Client: Which surface does the binder cover on this target, the putative damage-inducible protein DinB from Christiangramia?

Target: MKEILQYSHETNLEIISKFNDGDLHYVIAESSKKLISHILNSQTLWNNRITDGEVIDIWKVWEPEKLKEIEERNYQTAVEILDDRELDENISFSDTKNESHQNSISDIIFHVVNRATYYRGQIAAEFREKKIEPVSADFVNYKRKA

Starting binder, a 92-residue minibinder: MKNILVIIIPKEKPPSVDAQTAKELYNKYKDAIKDVNAIKEIDGISVYQASEEDKKAVYKEASELGKQGYLVLIYDDKGKLIQIFTGEDDDA

Backbone model:
Amino acid sequence: MKEILQYSHETNLEIISKFNDGDLHYVIAESSKKLISHILNSQTLWNNRITDGEVIDIWKVWEPEKLKEIEERNYQTAVEILDDRELDENISFSDTKNESHQNSISDIIFHVVNRATYYRGQIAAEFREKKIEPVSADFVNYKRKA
Amino acid sequence: MKNILVIIIPKEKPPSVDAQTAKELYNKYKDAIKDVNAIKEIDGISVYQASEEDKKAVYKEASELGKQGYLVLIYDDKGKLIQIFTGEDDDA
Repeated sequence: MKEILQYSHETNLEIISKFNDGDLHYVIAESSKKLISHILNSQTLWNNRITDGEVIDIWKVWEPEKLKEIEERNYQTAVEILDDRELDENISFSDTKNESHQNSISDIIFHVVNRATYYRGQIAAEFREKKIEPVSADFVNYKRKA
Repeated sequence: MKNILVIIIPKEKPPSVDAQTAKELYNKYKDAIKDVNAIKEIDGISVYQASEEDKKAVYKEASELGKQGYLVLIYDDKGKLIQIFTGEDDDA
């Protein structure tokens, strides 16, 4: 479980570095900025659900210079959850229809990483359209670097 | 009896709140409404309290308001932000 969080963290940092590149930042589509912000905000919300924190605006678009700080905080919180909690612990939360749900911490962690891959694919497609070299989200490529 | 506080903000600019802004809004308006279901409008911002038992109906109205261009913040009786509606897809 810790390794999949490291994969997600390093992949996000690589994407974030594109948004902070002085040659790319005004070529990158506004939708790409919204998508990377959503990836980070979604992890914040799930971390807050586990730690009994507040909901947040999952669609807030962050300025590129804030993205790394948010990612580092999300990653540190996720590692602390793994260190302090049991993976089979069930977390209860309510959705925007006031319907109650339960999921284990292990399922939540997998969901966060897996859902982020969906949005990373969209960012990669938008980068290709703008002729920017996309960031690979392939887990096996991450494993070769580790 | 537990109440929720509802703050409705018109989207005159891109609606975006962080945790600090949400807390500041709560502190600004938490004492504005004394009666459940009374609505007060301050500078285009609508504020009301509802019973926690009415959450489902409040959430449904808030979702529709989000689609109409409002930002809706909903707090529990301790000031914790428990829902936000922006008109965007609410999946995380």

Consultant: It covers the target's loop from D52 to K60, the stretch from S94 to N98, and helical residues including K34, W46 and R115. All structures and binding outcomes here are computed predictions, not assay measurements.

Client: Round one is L81R. The binder's loop residue L81 rests against target E54 and V55, with backbone hydrogen bonds to both. Upgrade or downgrade?

Consultant: Neither; a predicted sideways move, so the start remains the incumbent. Arginine adds a salt bridge to target E54, but the backbone bonds, which persist, may matter more.

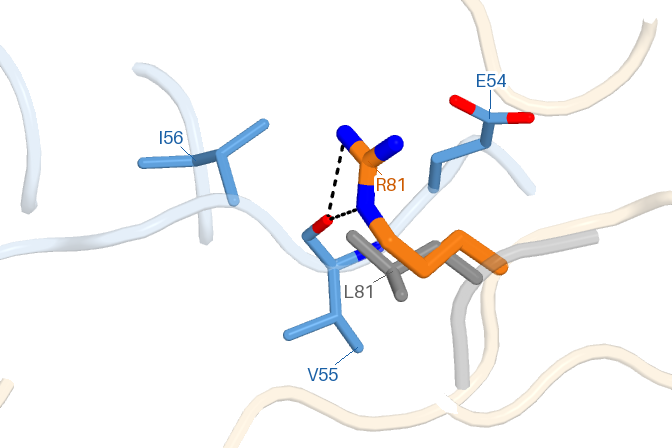
L81R beside target E54, V55 and I56, with the old side chain gray, the new one orange and target residues blue. Each close-up shows one of several predicted models, with close polar atoms joined by dashes; the discussion ignores those that don't recur across predictions.

Client: I84V shortens a strand residue lying against target D57. Which way does affinity shift?

Consultant: Upward, in the prediction, making this the incumbent. Valine keeps that contact, while binder V17 gains a backbone hydrogen bond to target D57 and binder D18 meets target W62. The smaller side chain may let neighbouring loops settle closer.

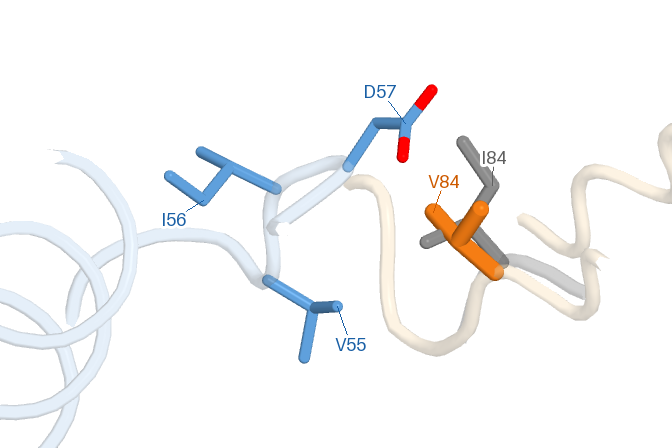
I84V with target V55, I56 and D57.

Client: Next come L81D, V84I, E88K and D89N together. L81 and V84 sit as described, E88 forms a salt bridge with target K34 and touches W59, and D89 grazes target T96. Is binding increased, decreased or unchanged?

Consultant: Predicted binding is greatly decreased, with no dependable pose. Lysine facing target K34 and aspartate beside target E54 could both repel, but no single change can be blamed.

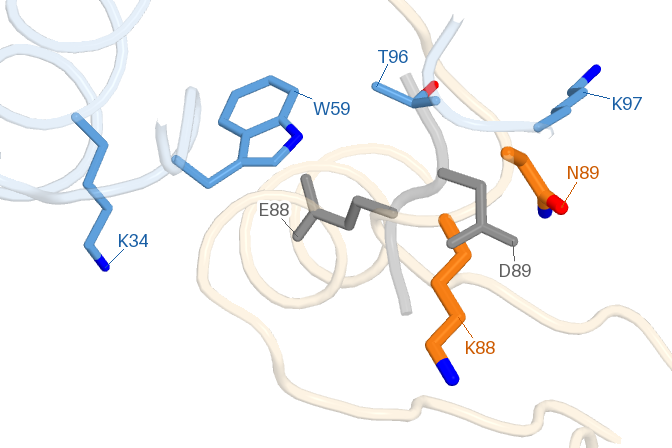
E88K and D89N with target K34, W59, T96 and K97.

Client: Would S16W, K55S, D90F and A92F help? On the target, S16 touches K60 and K55 touches N98. D90 bonds to H38, pairs with R115 and contacts I58 and W59. A92 nestles against S42 and W46, its backbone bonding to W46, H111 and R115.

Consultant: No, they should hinder engagement severely; no reliable placement emerges. Three new aromatic rings may crowd the interface, though their effects are inseparable.

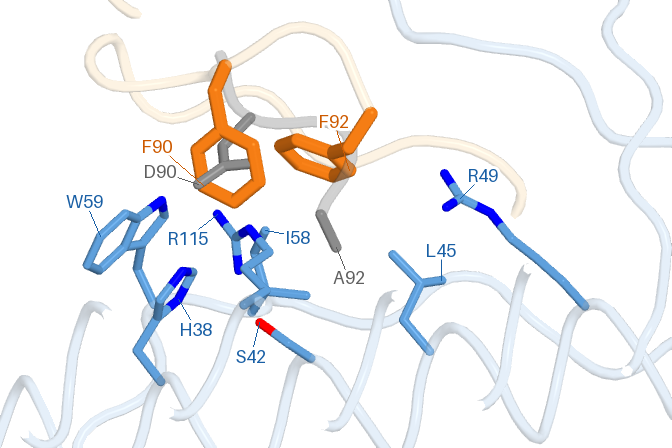
A92F and D90F laid onto the earlier pose, with target H38, S42, I58, W59 and R115.

Client: In the binder's tail, D91 hydrogen-bonds to target R49 and T96 but lies near the like-charged D95. Does D91S attach better?

Consultant: No, it is expected to attach about as before. Serine bonds to target R115 instead, while binder D90 loses target H38, I58 and W59. Relief from repulsion may offset those losses.

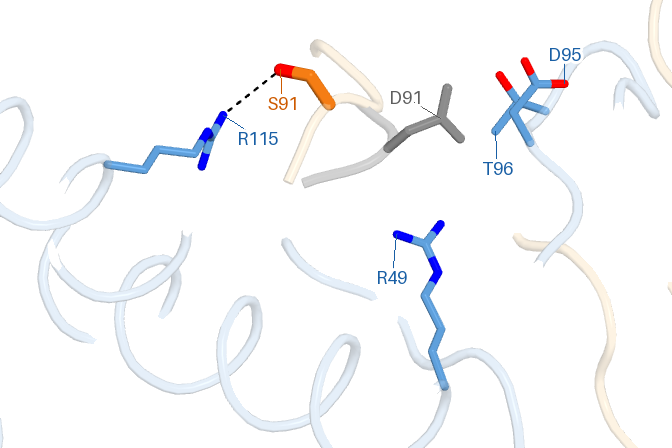
D91S with target R49, D95, T96 and R115.

Client: E88R replaces the loop glutamate that pairs with target K34 and touches W59. Upgrade or downgrade?

Consultant: A predicted downgrade. Arginine still reaches target W59 but puts positive charge beside K34, probably turning attraction into repulsion.

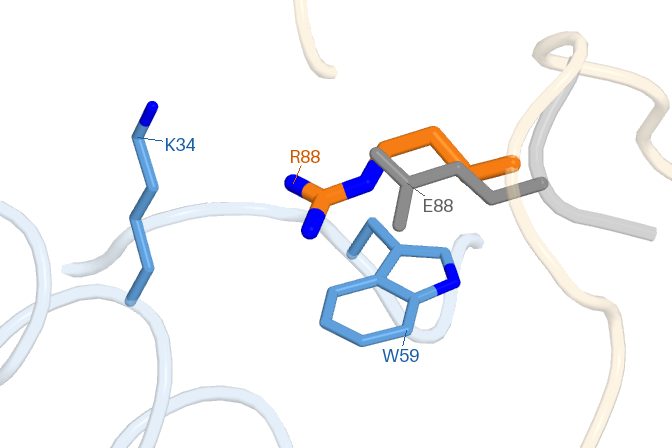
E88R with target K34 and W59.

Client: K55T alters a residue in the binder's second helix that leans on target N98. Where does affinity go?

Consultant: In neither direction; modelled affinity holds, and the incumbent stays. Threonine also touches target N98, suggesting that lysine's length and charge are dispensable.

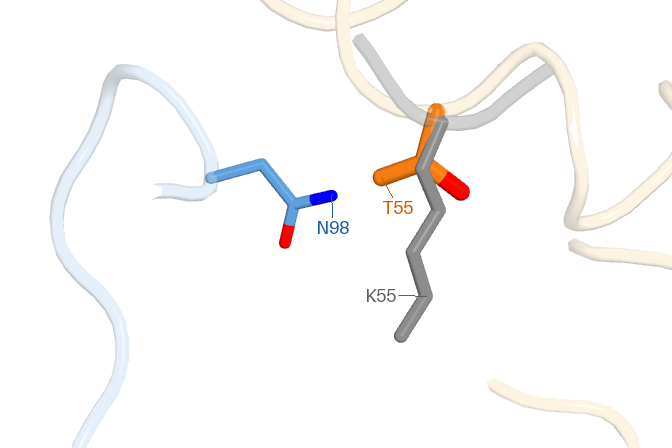
K55T with target N98.

Client: Consider Y59F, Q83Y, E88D and A92E. Helical Y59 lies along target T96 to N98, and strand residue Q83 bonds to the backbone of target D95 and touches T96. E88 pairs with target K34, and A92 sits against target S42 and W46. How would you classify binding?

Consultant: Sharply decreased in the model, which finds no convincing pose. Glutamate may not fit alanine's niche, and tyrosine may forfeit glutamine's bond, but neither change is isolated.

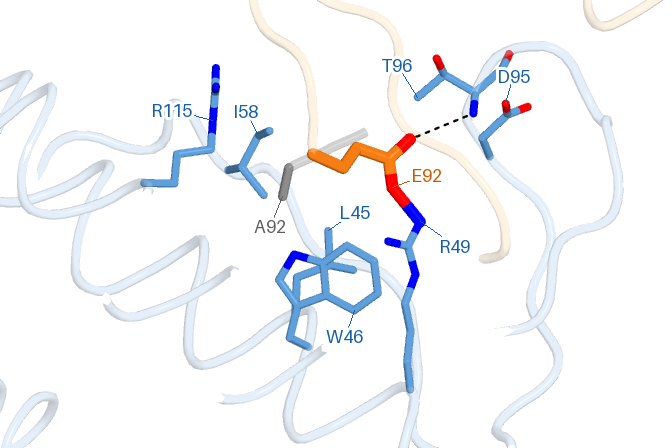
A92E with target L45, W46, R49, I58 and R115.

Client: Would K55E help, reversing the charge that rests on target N98?

Consultant: No, it should hinder engagement. Glutamate scarcely reaches target N98, which lysine and threonine both contact. Negative charge may also be unwelcome near the target's acidic residues.

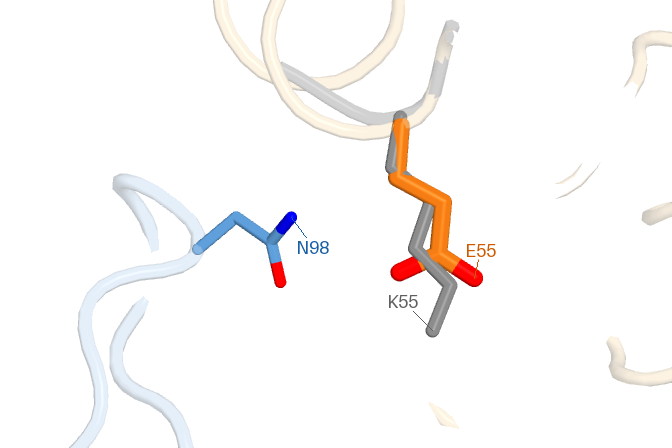
K55E with target N98.

Client: The binder's loop residue G79 only brushes target E54. Does G79R attach better?

Consultant: No, it is predicted to attach far less well. Arginine also just brushes E54, forming no salt bridge. Contacts shift elsewhere, but they don't explain so large a drop.

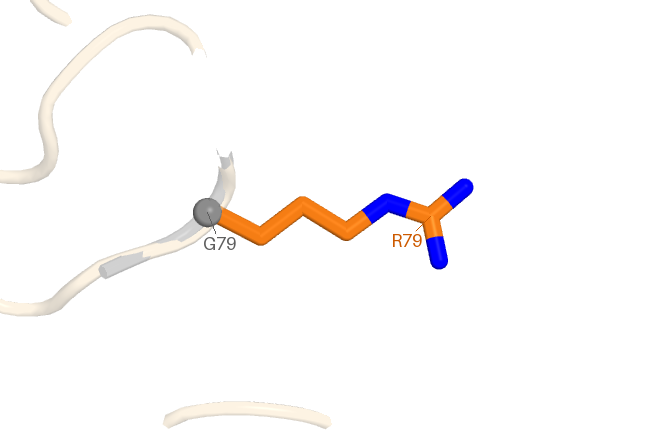
G79R, with no target residue close enough to draw.

Client: And G79N, at that same glycine near target E54: upgrade or downgrade?

Consultant: A computed downgrade, milder than with arginine. Asparagine remains marginal to the interface, and binder V17 loses its bond to target D57. Both results suggest this loop needs glycine's small size or backbone freedom.

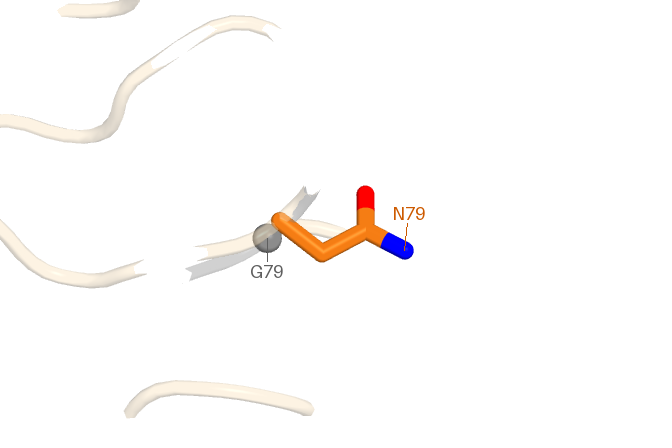
G79N, with no target residue close enough to draw.

Client: D90M replaces the tail aspartate that bonds to target H38, pairs with R115 and touches I58 and W59. Which way does affinity move?

Consultant: Downward, by prediction. Methionine only skims target I58, W59, R115 and Y119. It cannot form the salt bridge, and apparently offers too little packing in return.

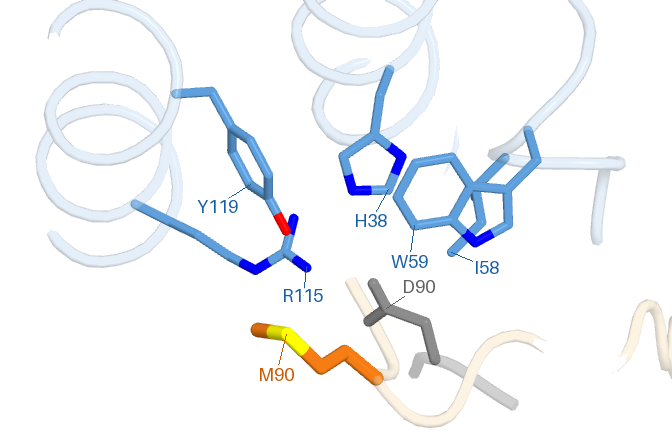
D90M with target H38, I58, W59, R115 and Y119.

Client: S16G removes a loop side chain resting on target K60. Is binding increased, decreased or unchanged?

Consultant: Predicted binding is increased, so S16G joins I84V in the incumbent. Glycine hardly contacts target D57 or K60, but binder P15 gains a backbone-to-backbone hydrogen bond with target V61. Added flexibility plausibly permits that approach.

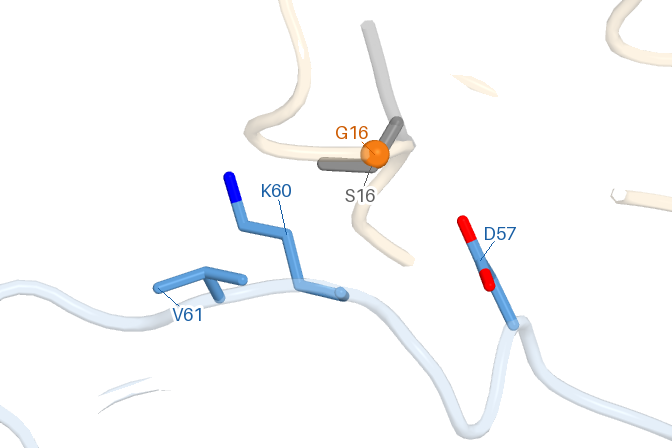
S16G with target D57, K60 and V61.

Client: In the same loop, D18 lies against target W62. Would D18W help?

Consultant: No, it should hinder engagement greatly. The pose shifts, tryptophan merely grazes target D57, and binder P15 and V17 lose their backbone bonds. The ring probably needs more room than this loop allows.

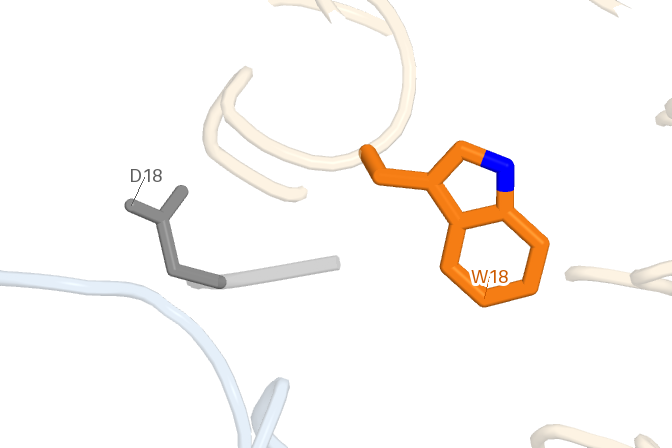
D18W, with the old binder laid onto the new pose and no target residue close enough to draw.

Client: K55R again changes the lysine touching target N98. Does it attach better?

Consultant: No, about as before in the model, so lysine stays. Arginine preserves the contact, apparently adding nothing useful.

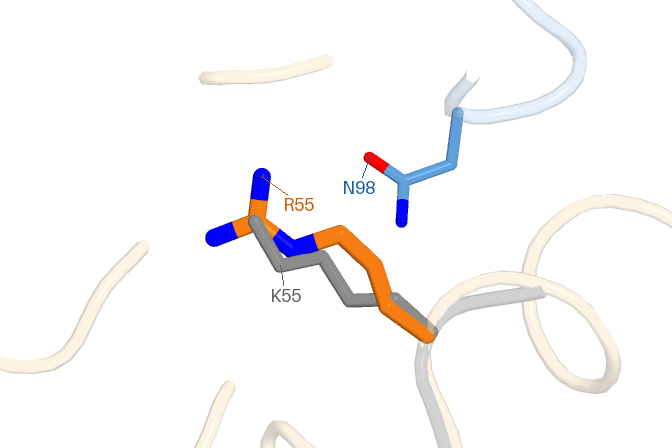
K55R with target N98.

Client: Now take I4L, P14L, V36I and D89P. I4, in the first strand, and V36, in a loop, have no steady target contact. Loop residues P14 and D89 graze target V61 and T96, respectively. Upgrade or downgrade?

Consultant: A predicted upgrade, and all four enter the incumbent. Only P89 steadily meets the target, lying against W59 and bonding to it through the backbone. Binder D90 trades target H38 for T96, and binder P15 loses its bond to target V61. Proline may steady the tail, though credit belongs to the group.

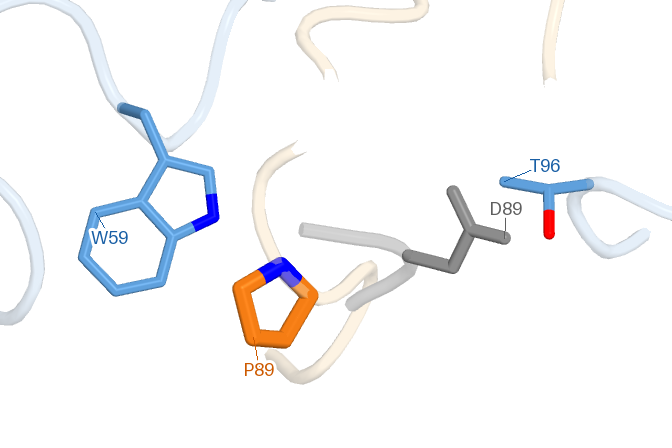
D89P with target W59 and T96.

Client: Which design is best overall?

Consultant: That one, carrying I4L, P14L, S16G, V36I, I84V and D89P. It has a confidently modelled interface and is predicted to bind far better than the start.

Final binder: MKNLLVIIIPKEKLPGVDAQTAKELYNKYKDAIKDINAIKEIDGISVYQASEEDKKAVYKEASELGKQGYLVLIYDDKGKLIQVFTGEPDDA

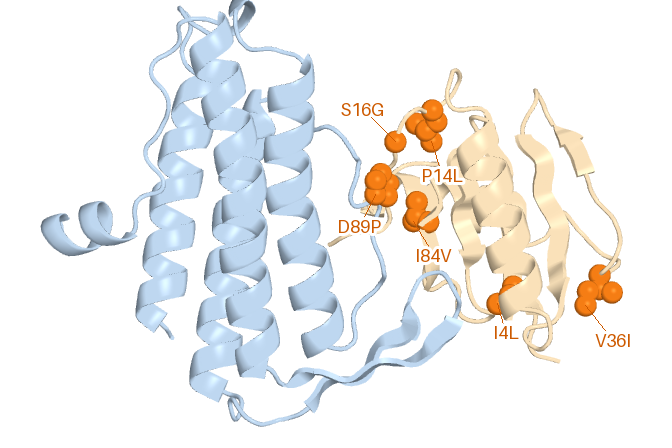
The final complex, target pale blue and binder pale orange, with side chains differing from the start as orange spheres.

Client: So what does this target want from a binder?

Consultant: The predictions favor backbone hydrogen bonds along the target's loop: binder L81 to E54 and V55, V17 to D57, and P89 to W59. Nearby, they prefer valine to isoleucine at binder position 84, and glycine at 16 and 79.

They also favor an acidic tail, with binder E88 facing target K34, aspartate kept at 90, and an aspartate within reach of target R115, finally D91. Binder A92 tucks against target S42 and I58, though its small size is never tested alone. Binder Y59, Q83 and F85 cover target T96, while position 55 accepts lysine, arginine or threonine against target N98.

The predictions argue against positive charge at binder position 88, glutamate at 55, methionine at 90, tryptophan at 18 and added side chains at 79.